The target is a bacterial polyhydroxyalkanoic acid system protein: MPSVNVVVDHSLNRDDAKERIKKLFDKLKEDFQDKISDVNEIWNENHSDFSFKIMGLLMKGRLSVSSSDVRLDGQIPFTALPFKKLIENTIRKEAINLLSE

The starting design is an antibody Fv, with heavy (HC) and light (LC) chains each numbered sequentially: VH: EVQLLESGGGLVQPGGSLRLSCAASGFTFSDFTMNWVRQAPGKGLEWVSSISQSGDKIYYADSVKGRFTISRDNSKNTLYLQMNSLRAEDTAVYYCAGDNNKDIFSVWGQGTTVTVSS VL: DIQMTQSPSSLSASVGDRVTITCRSSQRVLEFLNWYQQKPGKAPKLLIFVADALASGVPSRFRGSGSETDFTLTISGLQPEDSATYYCQQTYKRPWTFGGGTKVEIK

Computed backbone of the complex, before any changes:
Amino acid sequence: MPSVNVVVDHSLNRDDAKERIKKLFDKLKEDFQDKISDVNEIWNENHSDFSFKIMGLLMKGRLSVSSSDVRLDGQIPFTALPFKKLIENTIRKEAINLLSE
Amino acid sequence: EVQLLESGGGLVQPGGSLRLSCAASGFTFSDFTMNWVRQAPGKGLEWVSSISQSGDKIYYADSVKGRFTISRDNSKNTLYLQMNSLRAEDTAVYYCAGDNNKDIFSVWGQGTTVTVSS
Amino acid sequence: DIQMTQSPSSLSASVGDRVTITCRSSQRVLEFLNWYQQKPGKAPKLLIFVADALASGVPSRFRGSGSETDFTLTISGLQPEDSATYYCQQTYKRPWTFGGGTKVEIK
């Protein structure tokens, strides 16, 4: 299955980074509006297992928070491959904004 | 072969009505979000209306709200546009277009011409 | 409504030339930007979707780029069959709006 991979560096402590990045999917809902649905996320310590549909296409994966970066690794069906850049760019932009001062 | 074919265009007086049809073949019609797009003579493209796969979500451009009704019959693989209270500015070639689960128009019909004049 | 402004409105170029068409949106549309080609008397044909993805069967001389508000369609090595009008379209917020078009002629 094709992958979606985003890594964003940060200079926060892990707990602060975690609290900020917890807002990521709310920001994605704002950006994608009715194009995104069925958002589920389950946090366990410093990572979240997530799934959602974007333009009717299922994406799922893991968002991980470390002392120096946030990593999102996901999988999408082959039919979603043309949308990989859109998904990665939007996630990267929102993660950068959230992790900035 | 994937095809969309519009019909029902013609000459009509202001205030009149027409019903356009768009016949689909070569793909699973019920998987497609469908749209009507029009093009006035010598002008650009204008989105008119959209309908979801099941028909439960419907959207219109402000210029046609209250006058046009989009519908679909998935058992007949057909999209419709009922146009009432027609005006001169509705004169255009009307295209049906769609794609499965995406906001792109990957398949287009040939268009049908609607002329509204006295 | 999101207004889409294309530039230029028309151009004339020779076979083999590199042609650039721009499209600017009045609001951010992320990468929800499509390009269509329309030949006289024909329906539009999808060329590019989500800013830079080539539609099936479209020659690689067509390239899309851009994000947010500024987008470009480039034709590298213009061919006679590329004589057409090109439209951008945003599908970020309804109503789905098109640019005014760019007519490309072969001289």
């Amino acid at each position: 299955m094709p992958s979606v991979n985003v890594v964003v560096d940060h200079s926060l402590n892990r707990d602060d980074a975690k609290e900020r990045i917890k807002k990521l999917f709310d920001k994605l809902k704002e950006d994608f509006q009715d194009k995104i649905s069925d958002v589920n996320e389950i946090w366990n310590e410093n990572h979240s297992d997530f799934s959602f549909k974007i333009m009717g296409l299922l994406m799922k994966g893991r968002l991980s928070v470390s002392s120096s970066d946030v990593r999102l690794d996901g999988q999408i069906p082959f039919t979603a491959l043309p949308f990989k850049k859109l998904i990665e760019n939007t996630i990267r932009k929102e993660a950068i904004n959230l992790l900035s001062e | 072969e994937v095809q969309l074919l519009e019909s029902g265009g013609g000459l009509v007086q202001p205030g009149g009505s027409l019903r356009l049809s768009c016949a689909a073949s070569g793909f699973t019609f019920s998987d497609f979000t469908m749209n009507w797009v029009r093009q006035a003579p010598g002008k650009g493209l204008e989105w008119v209306s959209s309908i979801s796969q099941s028909g439960d979500k419907i959207y219109y451009a402000d210029s046609v709200k209250g006058r046009f009704t989009i519908s679909r019959d998935n058992s007949k693989n057909t999209l419709y546009l009922q146009m009432n209270s027609l005006r001169a500015e509705d004169t255009a070639v009307y295209y049906c277009a769609g794609d499965n689960n995406k906001d792109i128009f990957s398949v287009w019909g040939q268009g049908t011409t609607v002329t509204v004049s006295s | 409504d999101i207004q889409m402004t294309q530039s230029p409105s028309s151009l004339s170029a020779s076979v083999g030339d590199r042609v650039t068409i721009t499209c600017r949106s009045s609001q951010r549309v992320l990468e929800f930007l499509n390009w269509y080609q329309q030949k006289p008397g024909k329906a539009p044909k999808l060329l590019i979707f989500v800013a830079d993805a080539l539609a099936s069967g479209v020659p690689s001389r067509f390239r899309g780029s851009g994000s947010e508000t500024d987008f470009t369609l480039t034709i590298s090595g213009l061919q006679p069959e590329d004589s057409a009008t090109y439209y951008c379209q945003q599908t970020y917020k309804r109503p789905w709006t098109f640019g005014g078009g760019t007519k490309v002629e072969i001289k």

All structures and binding effects here are computed, not measured.

The first trial puts tyrosine in place of HC Asp99, isoleucine in place of HC Asp103 and glutamate in place of HC Phe105, yielding a looser predicted binder. No reliable pose emerges. Of these CDR-H3 residues, only Asp103 had a steady contact, a salt bridge to target Lys35 that isoleucine cannot make.

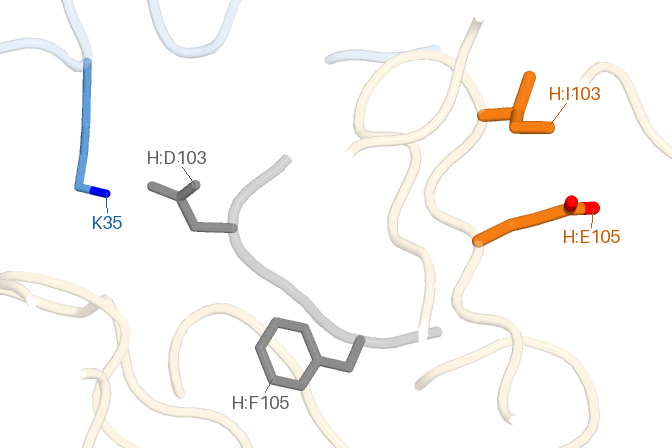
Isoleucine at HC 103 and glutamate at HC 105, overlaid on the earlier pose near target Lys35, with old side chains gray, new ones orange and target residues blue. These views use one predicted model apiece and draw its polar contacts as dashes; the discussion ignores those that don't recur across predictions.

Owing to tyrosine in place of LC Phe32 and isoleucine in place of LC Thr91, the modelled complex strengthens greatly. The CDR-L1 ring still packs against target Phe32, Lys35, Met55 and Leu86, and now adds a hydrogen bond to target Thr90, presumably through its hydroxyl. The isoleucine, in CDR-L3, keeps the backbone hydrogen bond to target Lys35. Elsewhere, HC Tyr59 gains a hydrogen bond to target Asp34, and HC Ile104 meets target Met55. Both mutations carry forward, their shares unresolved.

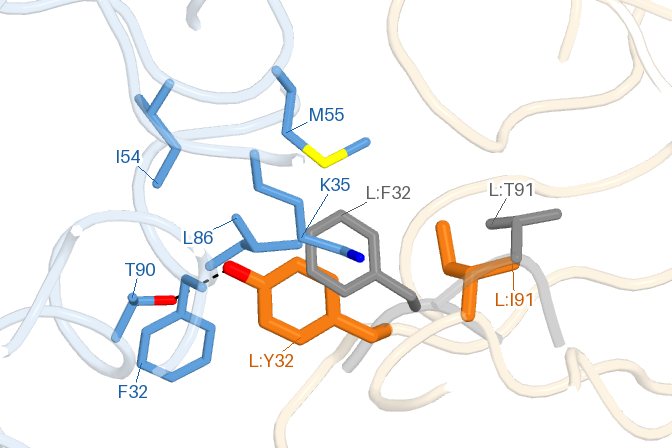
Tyrosine at LC 32 and isoleucine at LC 91, with target Phe32, Lys35, Met55, Leu86 and Thr90.

The binder bearing arginine in place of LC Lys93 is predicted to outperform the best design so far. The lysine only grazed target Asp31, whereas arginine hydrogen-bonds to its backbone, probably helped by the longer reach of the guanidinium group. The mutation is kept.

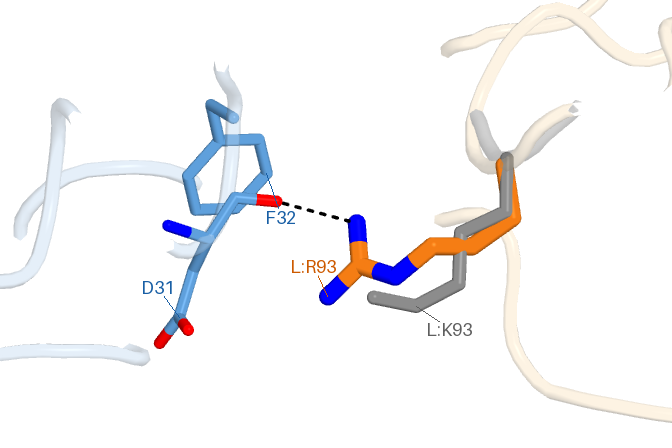
Arginine at LC 93, with target Asp31 and Phe32.

Tyrosines in place of HC Asn100 and HC Asp103, with glutamine in place of LC Glu31, yield a much looser predicted binder. The model finds no dependable pose. HC Asn100 only brushed target Met55, but LC Glu31 lay against target Lys85 and Leu86 and hydrogen-bonded to Asn89. The HC Asp103 salt bridge also goes, so the blame is hard to place.

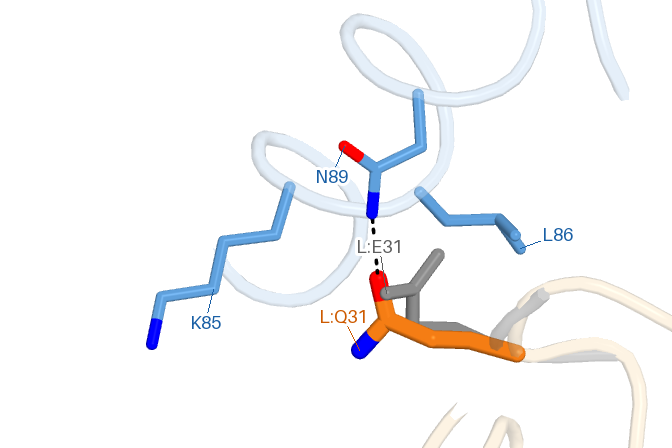
Glutamine at LC 31, with target Lys85, Leu86 and Asn89.

With glycine in place of HC Asn101 and histidine in place of HC Asp103, the computed complex weakens sharply. Its pose is uncertain. The asparagine hardly touched target Met55, so suspicion falls on the histidine, which offers target Lys35 no negative charge.

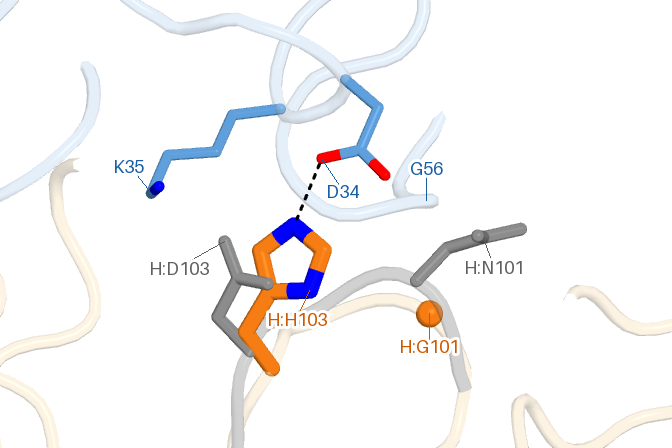
Glycine at HC 101 and histidine at HC 103, with target Asp34, Lys35 and Gly56.

A variant with arginine in place of LC Tyr32, alanine in place of LC Ile91 and glycine in place of LC Arg94 falls far below the best design so far in predicted binding. It has no trustworthy pose. The mutations remove the ring packed among the target's hydrophobic residues, shrink position 91, and delete the arginine that paired with target Asp34 and hydrogen-bonded to Gln33. Any of these could matter.

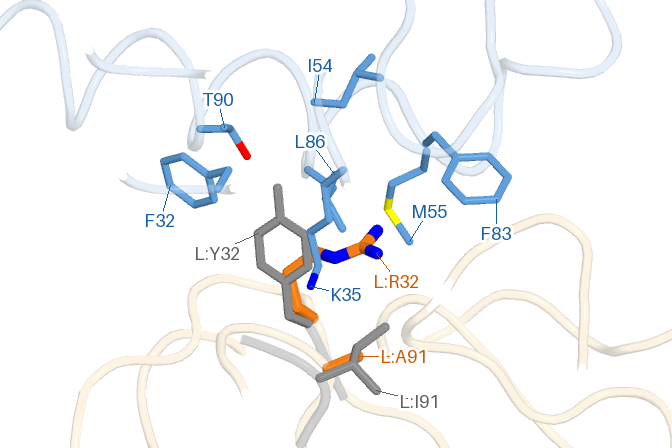
Arginine at LC 32 and alanine at LC 91, overlaid on the earlier pose near target Phe32, Lys35, Met55 and Leu86.

Tyrosine in place of HC Phe32, with histidine in place of HC Asp103, gives a far looser binder in the model. Neither ring at HC 32 steadily contacts the target. The pose shifts, leaving the histidine against target Ser100, while HC Lys102 and Ile104 lose target Met55 and LC Tyr32 loses target Phe32.

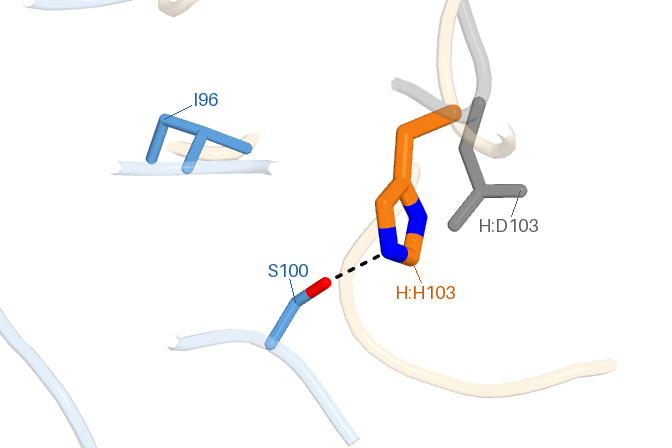
Histidine at HC 103 near target Ile96 and Ser100, with the old binder overlaid on the new pose.

Owing to histidine in place of HC Asp103 and leucine in place of HC Ile104, the predicted complex weakens greatly. Here the histidine packs against target Asp34, Lys35 and Met55 and hydrogen-bonds to the Asp34 backbone, but the salt bridge is gone. The leucine loses the isoleucine's hold on target Met55 and Phe83, and HC Lys102 also leaves Met55. The new contacts apparently cannot compensate.

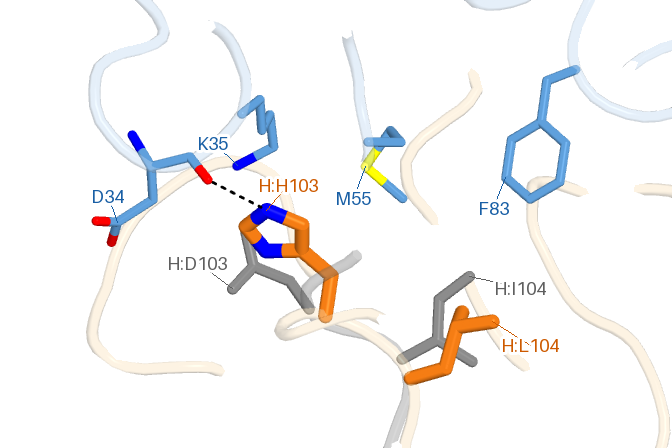
Histidine at HC 103 and leucine at HC 104, with target Asp34, Lys35, Met55 and Phe83.

The binder bearing only histidine in place of HC Asp103 is computed to fare far worse than the best design so far. No convincing pose remains, so this mutation is damaging by itself. Although the aspartate sits near the like charge of target Asp34, its pairing with Lys35 seems well worth that cost.

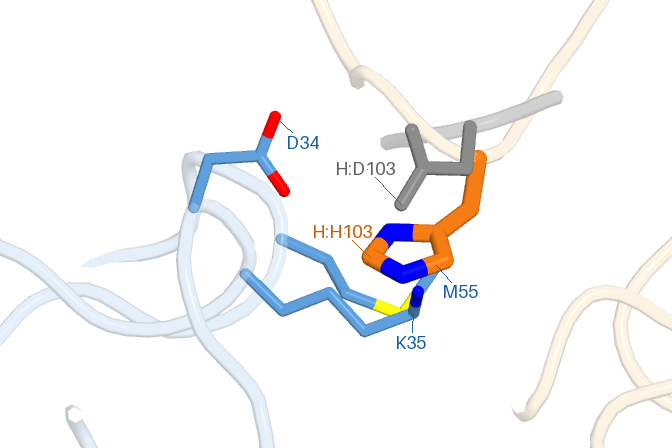
Histidine at HC 103, overlaid on the earlier pose near target Asp34, Lys35 and Met55.

Serine in place of HC Thr33 and glutamate in place of HC Gln53 yield a looser predicted binder. These CDR-H1 and CDR-H2 positions make no steady target contact before or after, so the contacts leave the loss unexplained.

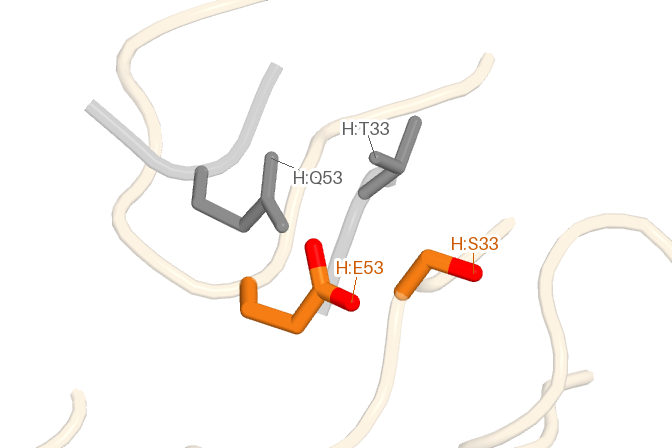
Serine at HC 33 and glutamate at HC 53, with no target residue close enough to draw.

Owing to tyrosine in place of HC Phe32, glycine in place of HC Asn101 and glutamine in place of LC Ala55, the modelled complex strengthens. None of them gains a contact, and the glycine merely skims target Met55, as the asparagine did. HC Lys102, however, picks up target Phe83, while HC Ile104 lets go of Met55. CDR-H3 may be settling differently, though no single mutation can be credited. All three carry forward, and the earlier losses involving the two HC mutations probably reflect the accompanying histidine.

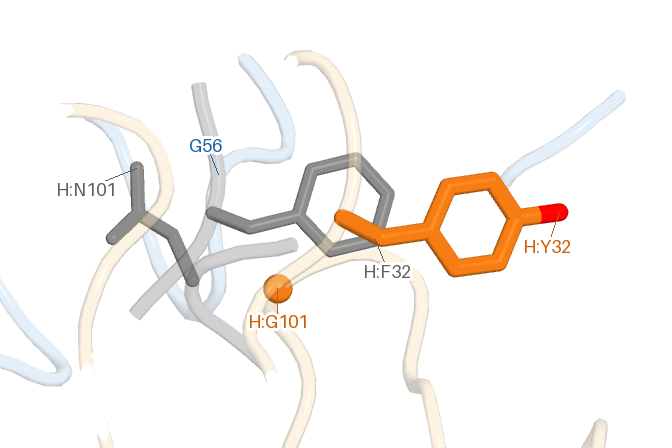
Tyrosine at HC 32 and glycine at HC 101, with target Gly56.

The binder bearing asparagine in place of HC Asp103 is predicted to trail the best design so far by a wide margin. The pose shifts, and the asparagine hydrogen-bonds to the backbone of target Glu101. LC Tyr32 loses target Phe32, and LC Asp52 loses its salt bridge to target Lys85. Since asparagine is nearly aspartate's shape, the charge appears to be what holds this position at target Lys35.

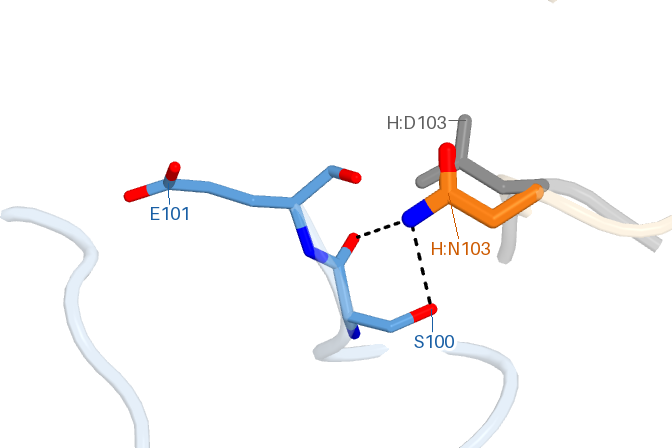
Asparagine at HC 103 near target Ser100 and Glu101, with the old binder overlaid on the new pose.

Phenylalanine in place of HC Lys102 yields a much looser computed binder. The model cannot place it with confidence. The lysine lay across target Met55, Leu57 and Phe83, a greasy surface that might seem to invite a ring. Perhaps only a slender, flexible chain fits there.

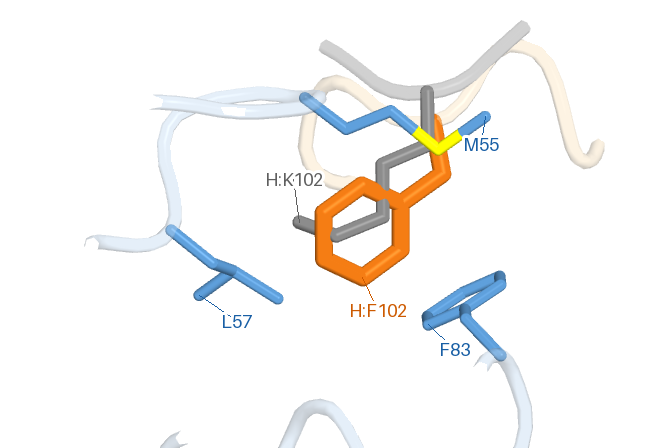
Phenylalanine at HC 102, with target Met55, Leu57 and Phe83.

With serine in place of LC Arg28, leucine in place of LC Tyr32 and glycine in place of LC Ala53, the predicted complex weakens sharply. The leucine packs against the same target residues as the tyrosine but cannot hydrogen-bond to Thr90. Position 28 and LC Leu30 both lose target Lys93, while position 53 still only grazes target Pro82. LC Arg93 gains contacts with target Glu30 and Gln33, evidently too little to offset the losses.

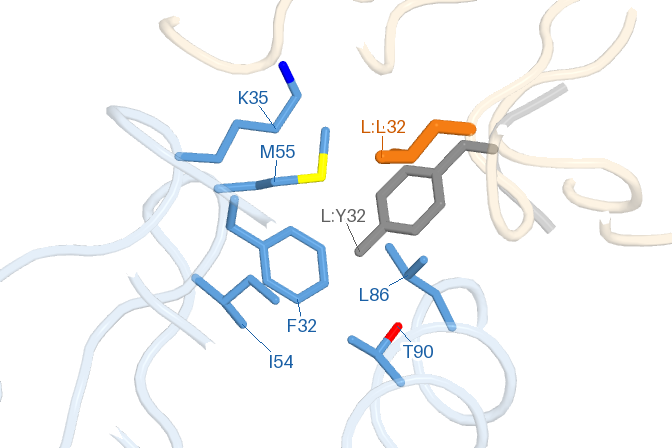
Leucine at LC 32, with target Phe32, Lys35, Met55, Leu86 and Thr90.

The binder bearing tyrosine in place of HC Lys57 falls well short of the best design so far in predicted binding. No credible pose is found. This CDR-H2 lysine scarcely touched target Asp34, so direct contacts explain little. Its positive charge may help near that aspartate, or the ring may be too bulky.

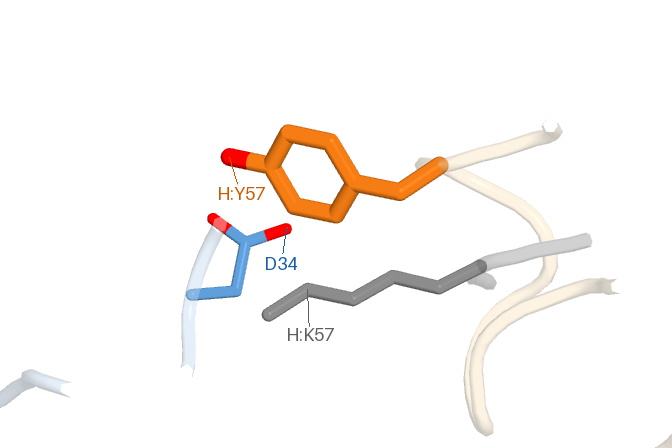
Tyrosine at HC 57, with target Asp34.

Methionine in place of LC Arg28 and histidine in place of LC Tyr32 yield a far looser modelled binder. Methionine preserves the packing against target Lys93. Histidine hydrogen-bonds to target Lys35 and still touches Leu86, but gives up Phe32, Met55 and Thr90, and LC Leu30 also loses target Phe32. The smaller, more polar ring is the likelier cause.

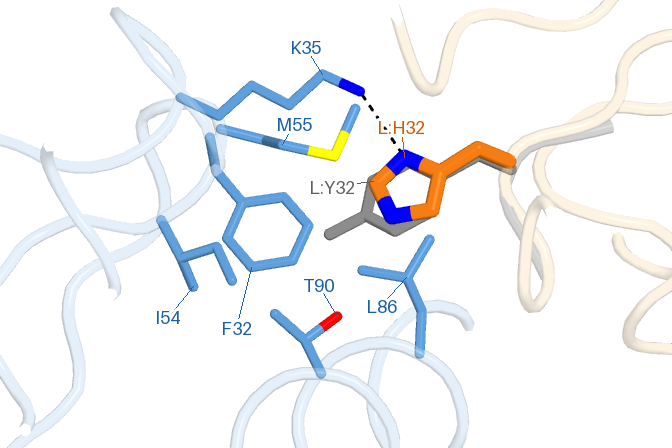
Histidine at LC 32, with target Phe32, Lys35, Met55, Leu86 and Thr90.

The best design overall carries HC Tyr32 and Gly101 with LC Tyr32, Gln55, Ile91 and Arg93. It has a confidently modelled interface and is predicted to bind far better than the start: VH: EVQLLESGGGLVQPGGSLRLSCAASGFTFSDYTMNWVRQAPGKGLEWVSSISQSGDKIYYADSVKGRFTISRDNSKNTLYLQMNSLRAEDTAVYYCAGDNGKDIFSVWGQGTTVTVSS VL: DIQMTQSPSSLSASVGDRVTITCRSSQRVLEYLNWYQQKPGKAPKLLIFVADALQSGVPSRFRGSGSETDFTLTISGLQPEDSATYYCQQIYRRPWTFGGGTKVEIK

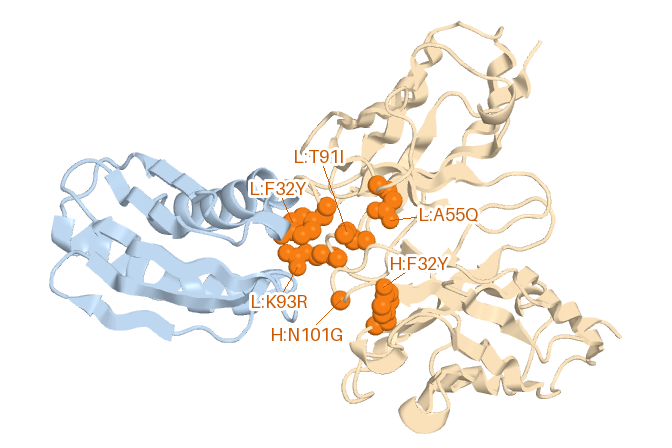
The whole final complex, with the target pale blue, the binder pale orange and side chains that differ from the start as orange spheres.

The predictions favor a binder that covers this target's hydrophobic surface and matches the charges around it. Tyrosine suits LC 32, packing among target Phe32, Met55 and Leu86 while hydrogen-bonding to Thr90. HC Lys102 and Ile104, with LC Phe49 and Val50, cover target Phe83. Target Lys35 takes a salt bridge from aspartate at HC 103 and a backbone hydrogen bond from LC Ile91. Around these, arginine at LC 93 reaches the target Asp31 backbone, LC Arg94 and HC Tyr59 engage target Asp34, and LC Asp52 and Glu31 meet target Lys85 and Asn89, respectively.

The clearest things to avoid, each tested alone, are histidine or asparagine at HC 103, phenylalanine at HC 102 and tyrosine at HC 57. Arginine, leucine and histidine at LC 32 also look unfavorable, though each came with other mutations.